The target was a cytochrome c domain-containing protein from Acidobacteriota.

Target sequence: MMKKSNRIAKLAVAAALLGLAALPVRAQSAGESLYKTKCAACHGADGKGETAIGKANKLQDLGSADVQKQSDTQLTEIITNGKNKMPAYGKSMKPEQIKDLVVYVRALSKK

Starting nanobody, numbered sequentially along the chain: QVQLQESGGGLVQAGGSLRLSCAASGNISSLMTAGWYRQAPGKERELVAGIIGERLTYYADSVKGRFTISRDNAKNTVYLQMNSLKPEDTAVYYCAVGRDAGVLSPEDYDYWGQGTQVTVSS

This is the structural model for those sequences.
């Protein structure tokens, strides 16, 4: 309870000072949140695949040219259906969630 | 709610093999992660092997090449095939399953088995 009050007060002060403040609570996209929860244990927070699991299974750098040259449709199909060792997410995620993940994977190229 | 029961432990001579099974009382097909941990007397519980989905695996260096983790979602069972066993493999072996893709920490797992003793004699 007290932590919620402190966050609300800080946001209110920031909004008042800026007068125009966007809601900073939206700094994380839906795709980023899904990625951290469902993907980062294997692919890493930066997408490089340098986690213990990623190295053991020789995962590609998601920000690499080889991954990024694939179309949105190809990336969507990989997430939906799985590929090789990667599990399929199509039964546990809605299409909009997978679209949000593809958008986030594109952002990893600019790290 | 999922309950896990390990079986297949026992006494085996060095160089021998055992296959551990972990039977689940509930449907584990929606659980992303399964793992095997072990705890030797006087030591902390350590990860032996993990599997994410059906094919993405991780092994501790001490068991790599000798142990194989697998799962059969139709049978609600997780397996650990242990070959070329050594006295150092003596421990209580626990299976665990989790909802999310983390495998490296005990906190990644939502359900734990009771453990099965594996004893490897020289």

All structures and binding outcomes below were computed from modeled complexes, not measured.

## Trial 1: M32Y

M32Y was predicted to weaken binding greatly relative to the starting design, the initial reference. In CDR1, M32 had packed against target loop residues P87 and Y89, whereas the variant could not be placed reliably. A rigid aromatic ring may have been too bulky for this site.

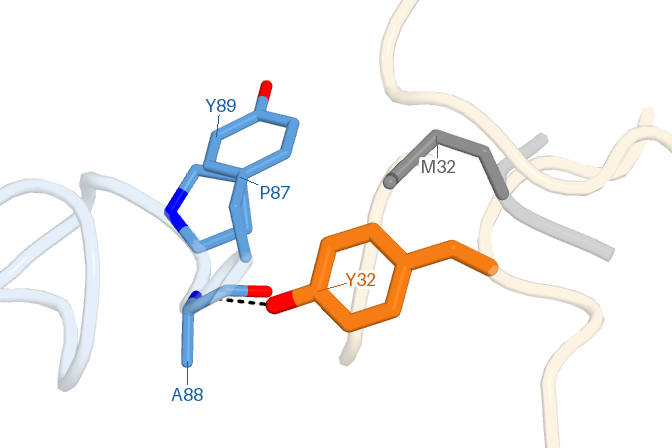
M32Y near target P87, A88 and Y89, with the old side chain gray, the new one orange and target residues blue. Dashes in these pictures mark polar contacts in a single prediction; only those that persist from model to model count as bonds in the text.

## Trial 2: Y58T

The binder bearing Y58T was predicted to engage the target far less tightly than the reference. Y58, in CDR2, had rested against target helix residues A52 and I53. No dependable complex emerged with threonine, which probably lacked the reach and broad surface to cover this nonpolar patch.

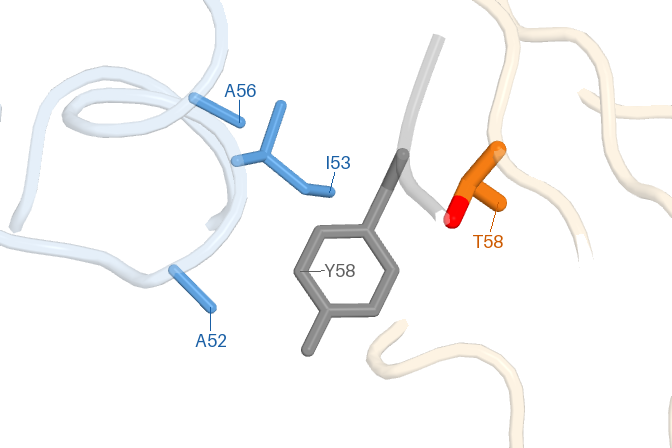
Y58T beside target A52, I53 and A56.

## Trial 3: A101P

Modeling A101P suggested better binding. In CDR3, A101 had only grazed target helix residues K38 and A41, while proline packed against K38. Its ring may have both supplied nonpolar surface and stiffened the loop beside binder D100, which formed a salt bridge with that lysine. The variant became the reference.

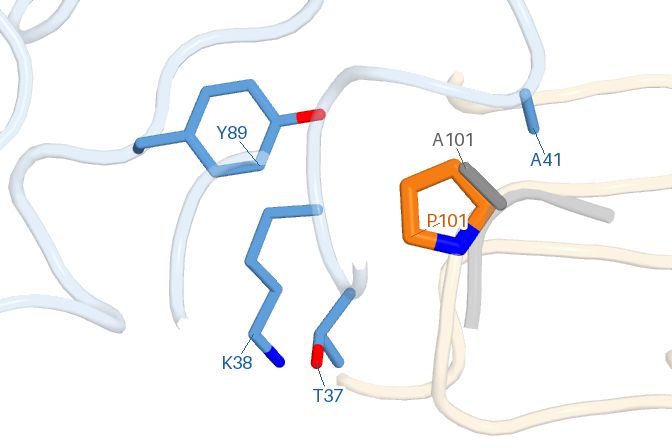
A101P with target T37, K38, A41 and Y89.

## Trial 4: P101T

P101T weakened predicted binding. Threonine kept the packing against target K38, hydrogen-bonded to its backbone and reached target Y89, so the contacts did not explain the decline. Proline's restraint on the loop may have mattered more than these additions, and P101 was retained.

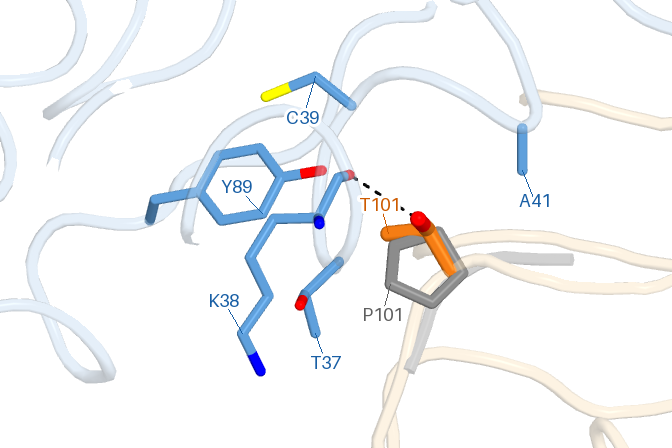
P101T among target T37, K38, C39, A41 and Y89.

## Trial 5: R55S

With R55S, the binder was expected to engage the target far less tightly than the reference. R55, in CDR2, had hydrogen-bonded to the backbone of target N84 and lain against target K85. The variant's placement was uncertain, and serine was presumably too short for either interaction.

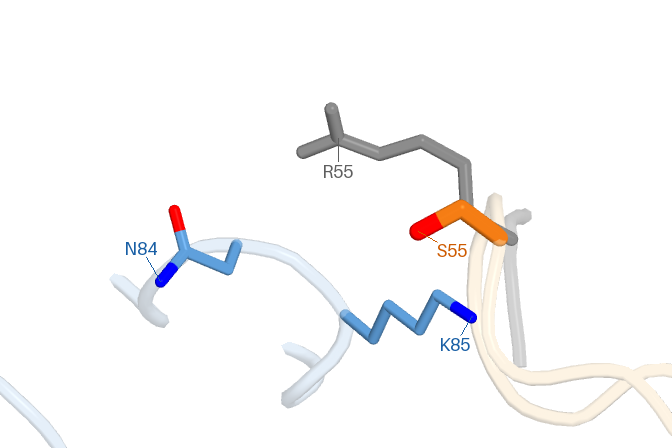
R55S next to target N84 and K85.

## Trial 6: L56N

Modeling L56N suggested much poorer binding. L56, in CDR2, had nestled among target C42, I53, N57 and K85, and its replacement left no reliable binding geometry. Burying a polar amide there probably cost hydrogen bonds to water without adequate compensation.

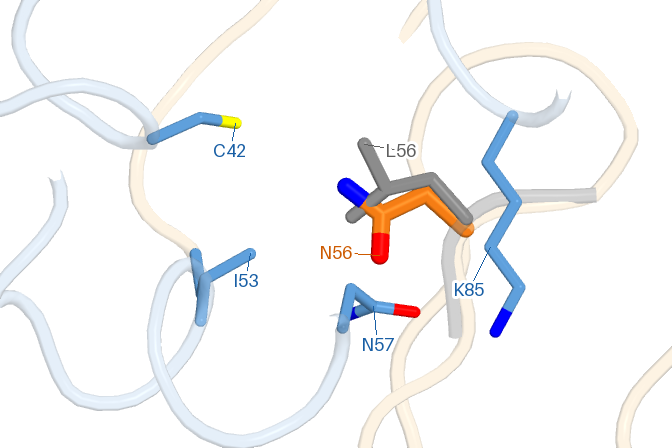
L56N, overlaid on the earlier design's pose, with target C42, I53, N57 and K85.

## Trial 7: R55F, L56V and L104A

Together, R55F, L56V and L104A sharply weakened predicted binding, and no credible complex resulted. Phenylalanine could not reproduce the hydrogen bond from R55 to target N84, valine shortened the side chain at 56, and alanine removed most of the CDR3 leucine that had contacted target I53. Any of these could have contributed.

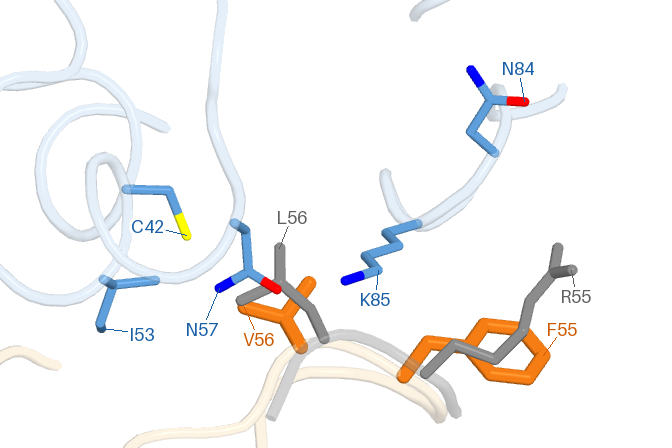
L56V and R55F with target C42, I53, N57, N84 and K85.

## Trial 8: L56T

The L56T binder was predicted to hold the target far less tightly than the reference, and its orientation was unresolved. Like asparagine, threonine was smaller and more polar than leucine. Both results suggested that the site lined by target C42 and I53 required a longer hydrophobic side chain.

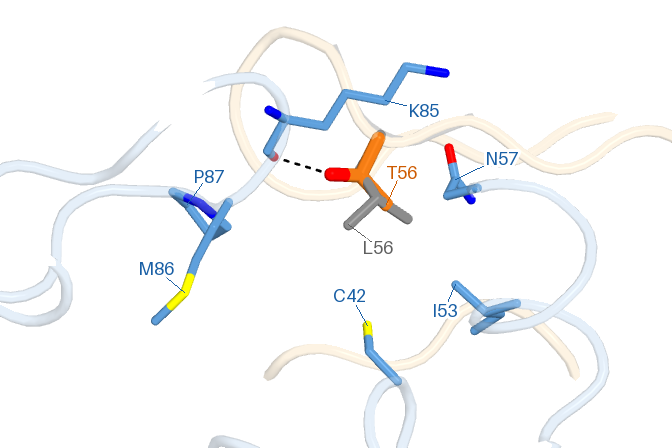
L56T amid target C42, I53, N57, K85, M86 and P87.

## Trial 9: M32L

Modeling M32L suggested poorer binding. Leucine packed against target P87 and Y89 just as methionine had, so the contacts offered no explanation. Considered alongside M32Y, the result hinted that a flexible, unbranched chain fitted this loop best.

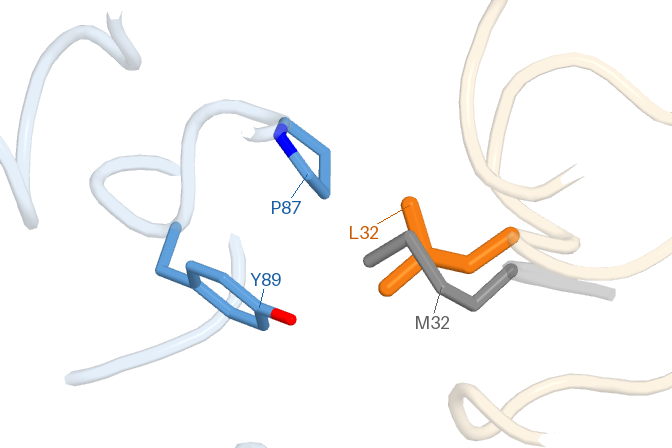
M32L against target P87 and Y89.

## Trial 10: M32N, P101A and L104D

M32N, P101A and L104D were jointly predicted to weaken binding greatly, and the variant could not be positioned with confidence. Polar groups replaced the nonpolar side chains facing target P87, Y89 and I53, while the proline against target K38 was lost. Trial 3 had already favored proline over alanine, but the other effects could not be separated.

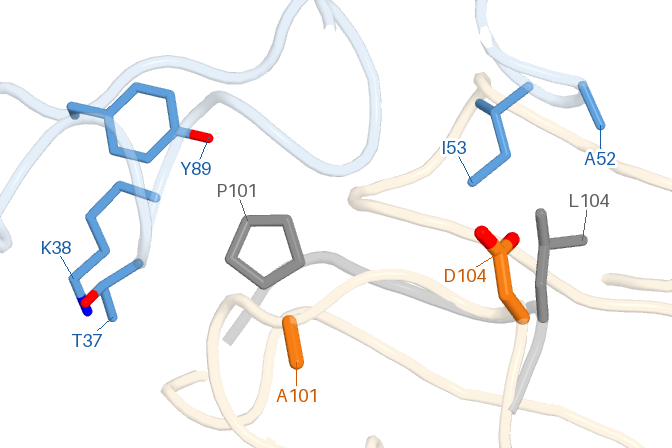
L104D and P101A, overlaid on the earlier design's pose, with target T37, K38, A52, I53 and Y89.

## Trial 11: I52L

The binder bearing I52L was predicted to engage the target far less tightly than the reference, with no trustworthy placement. Binder I52, in CDR2, had only brushed target C42, I53 and P87, contacts too light to account for the loss. Its branching close to the backbone may have helped shape the loop.

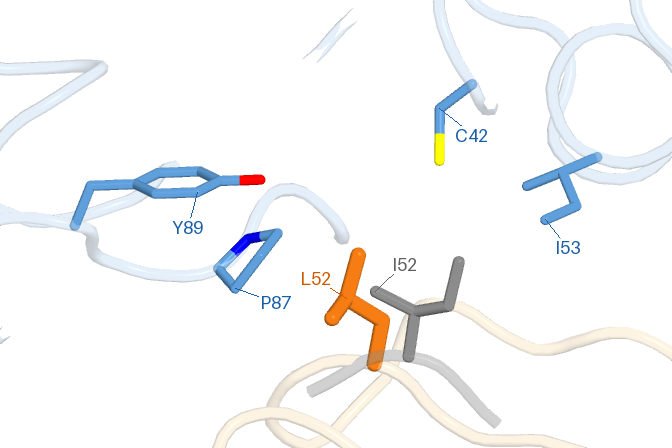
I52L near target C42, I53, P87 and Y89.

## Trial 12: S29F, L56M and S105R

Modeling S29F, L56M and S105R together suggested much better binding. M56 preserved the leucine's contacts with target C42, I53, N57 and K85 and also reached target L59, consistent with a longer, flexible hydrophobic chain filling the site more fully. Positions 29 in CDR1 and 105 in CDR3 made no persistent target contact before or after. L56M was therefore the most plausible contributor, although it was never tested alone. All three substitutions entered the new reference.

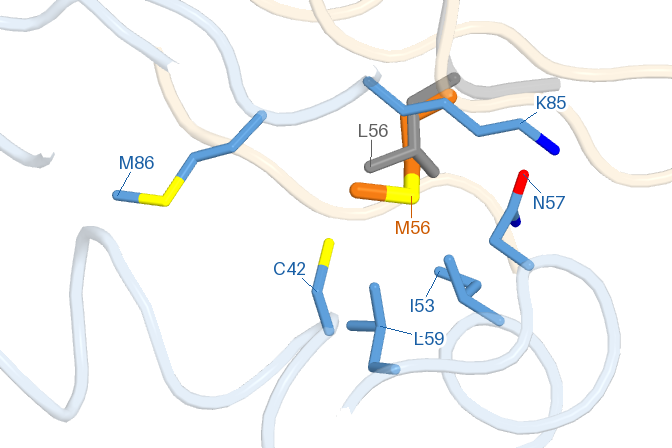
L56M with target C42, I53, N57, L59, K85 and M86.

## Trial 13: F29Y, D100E and V103N

F29Y, D100E and V103N greatly weakened predicted binding. Position 29 still lacked a lasting target contact, and E100 kept both the salt bridge to target K38 and the packing against target T37. In CDR3, V103 had packed against target I53, but N103 merely skimmed target A41, T51 and A52. This lost hydrophobic contact was a likely, though unisolated, cause.

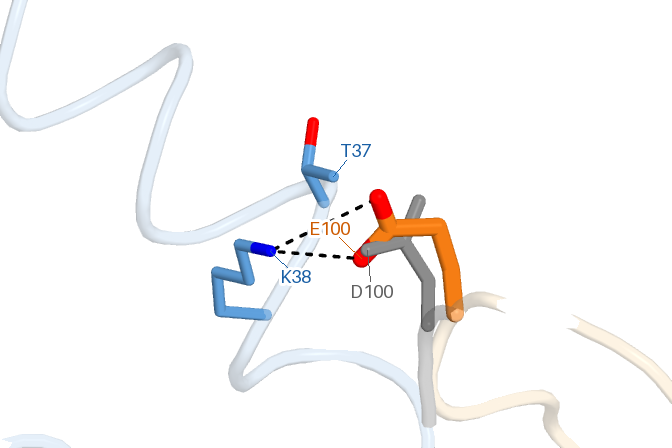
D100E beside target T37 and K38.

## Trial 14: T57D, Y58L and G102D

With T57D, Y58L and G102D, the binder was expected to engage the target far less tightly than the reference. Binder T57 had made a backbone hydrogen bond to target N57, Y58 had covered target A52, and G102 had lightly touched target A41. No reliable complex was obtained. The added negative charges or the loss of the aromatic ring could have been responsible.

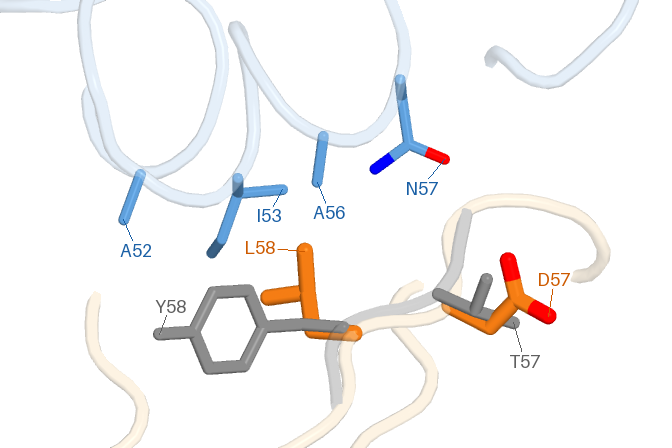
Y58L and T57D, overlaid on the earlier design's pose, with target A52, I53, A56 and N57.

## Trial 15: I52V, G53L and L104F

Modeling I52V, G53L and L104F suggested much poorer binding and gave no convincing arrangement. Valine trimmed binder I52, leucine added bulk where binder G53 had grazed target P87, and phenylalanine enlarged the side chain facing target I53. Crowding or altered loop shape was plausible, but no single substitution could be blamed.

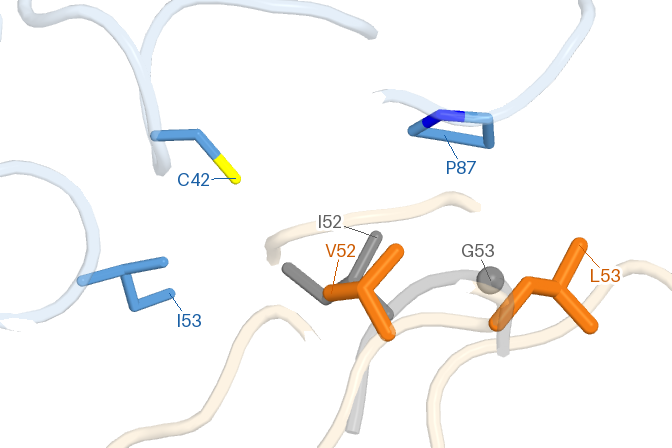
I52V and G53L near target C42, I53 and P87.

## Trial 16: G102A

G102A was predicted to weaken binding. Alanine, like glycine, made only marginal contact with target A41, while nearby binder D100 lost its packing against target T37. The added methyl group may have shifted CDR3 or disfavored a backbone conformation accessible to glycine.

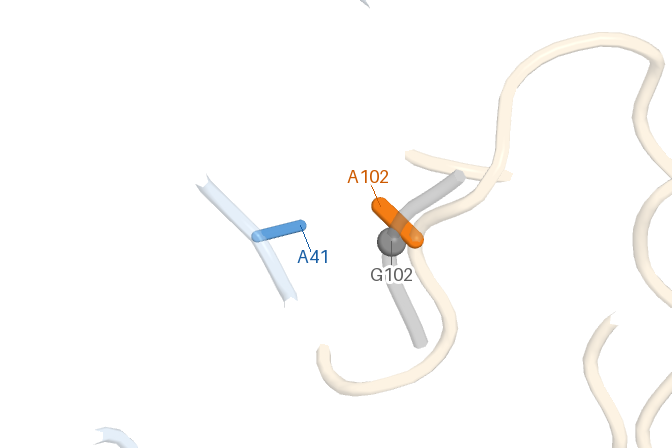
G102A next to target A41.

## Trial 17: I52S, M56F and G102Y

The binder bearing I52S, M56F and G102Y was predicted to engage the target far less tightly than the reference, and its placement was undetermined. Serine made binder position 52 small and polar, phenylalanine put a rigid ring where methionine had reached target L59, and tyrosine added bulk near target A41, where even alanine had been unfavorable. Their individual effects remained unknown.

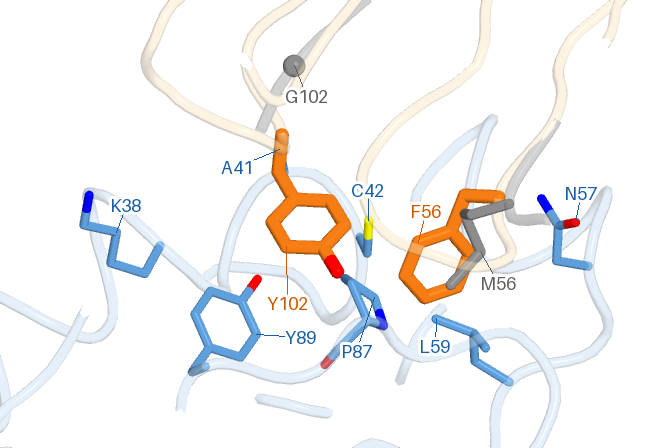
M56F and G102Y, overlaid on the earlier design's pose, with target K38, A41, C42, N57, L59, P87 and Y89.

## Final design

The best design was that of trial 12, carrying S29F, L56M, A101P and S105R. It was predicted to bind much better than the starting nanobody, with moderate confidence in the modeled interface.

Final sequence: QVQLQESGGGLVQAGGSLRLSCAASGNIFSLMTAGWYRQAPGKERELVAGIIGERMTYYADSVKGRFTISRDNAKNTVYLQMNSLKPEDTAVYYCAVGRDPGVLRPEDYDYWGQGTQVTVSS

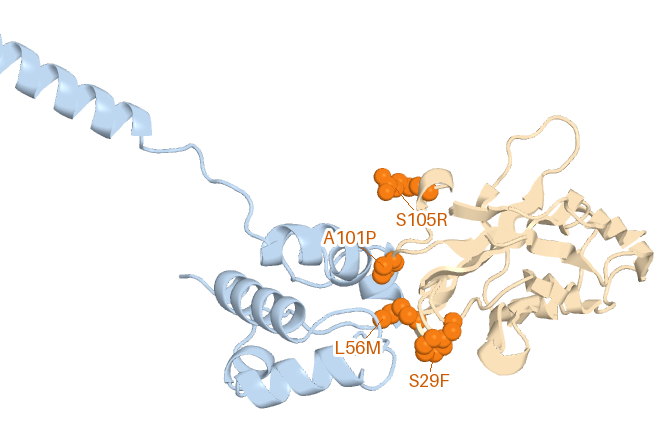
The final complex, with the target pale blue, the binder pale orange and side chains differing from the start as orange spheres.

The predictions favored an interface built largely on closely fitted hydrophobic contacts. Binder position 56 called for a long, flexible nonpolar side chain among target C42, I53, N57, L59 and K85, with methionine in the best design. Methionine was also preferred at binder position 32, against target P87 and Y89. Binder Y58 supplied an aromatic surface over target A52, and binder V103 and L104 covered target I53, although these two were altered only in combinations.

Polar anchors complemented this packing: binder R55 bonded to the backbone of target N84, the backbone of binder T57 to target N57, and binder D100 paired with target K38. Isoleucine at binder position 52, proline at 101 and glycine at 102 were favored, possibly for loop shape. The predictions argued against small polar residues at binder positions 55, 56 and 58, tyrosine or leucine at 32, and added bulk at 102, and even seemingly conservative exchanges such as I52L were poorly tolerated.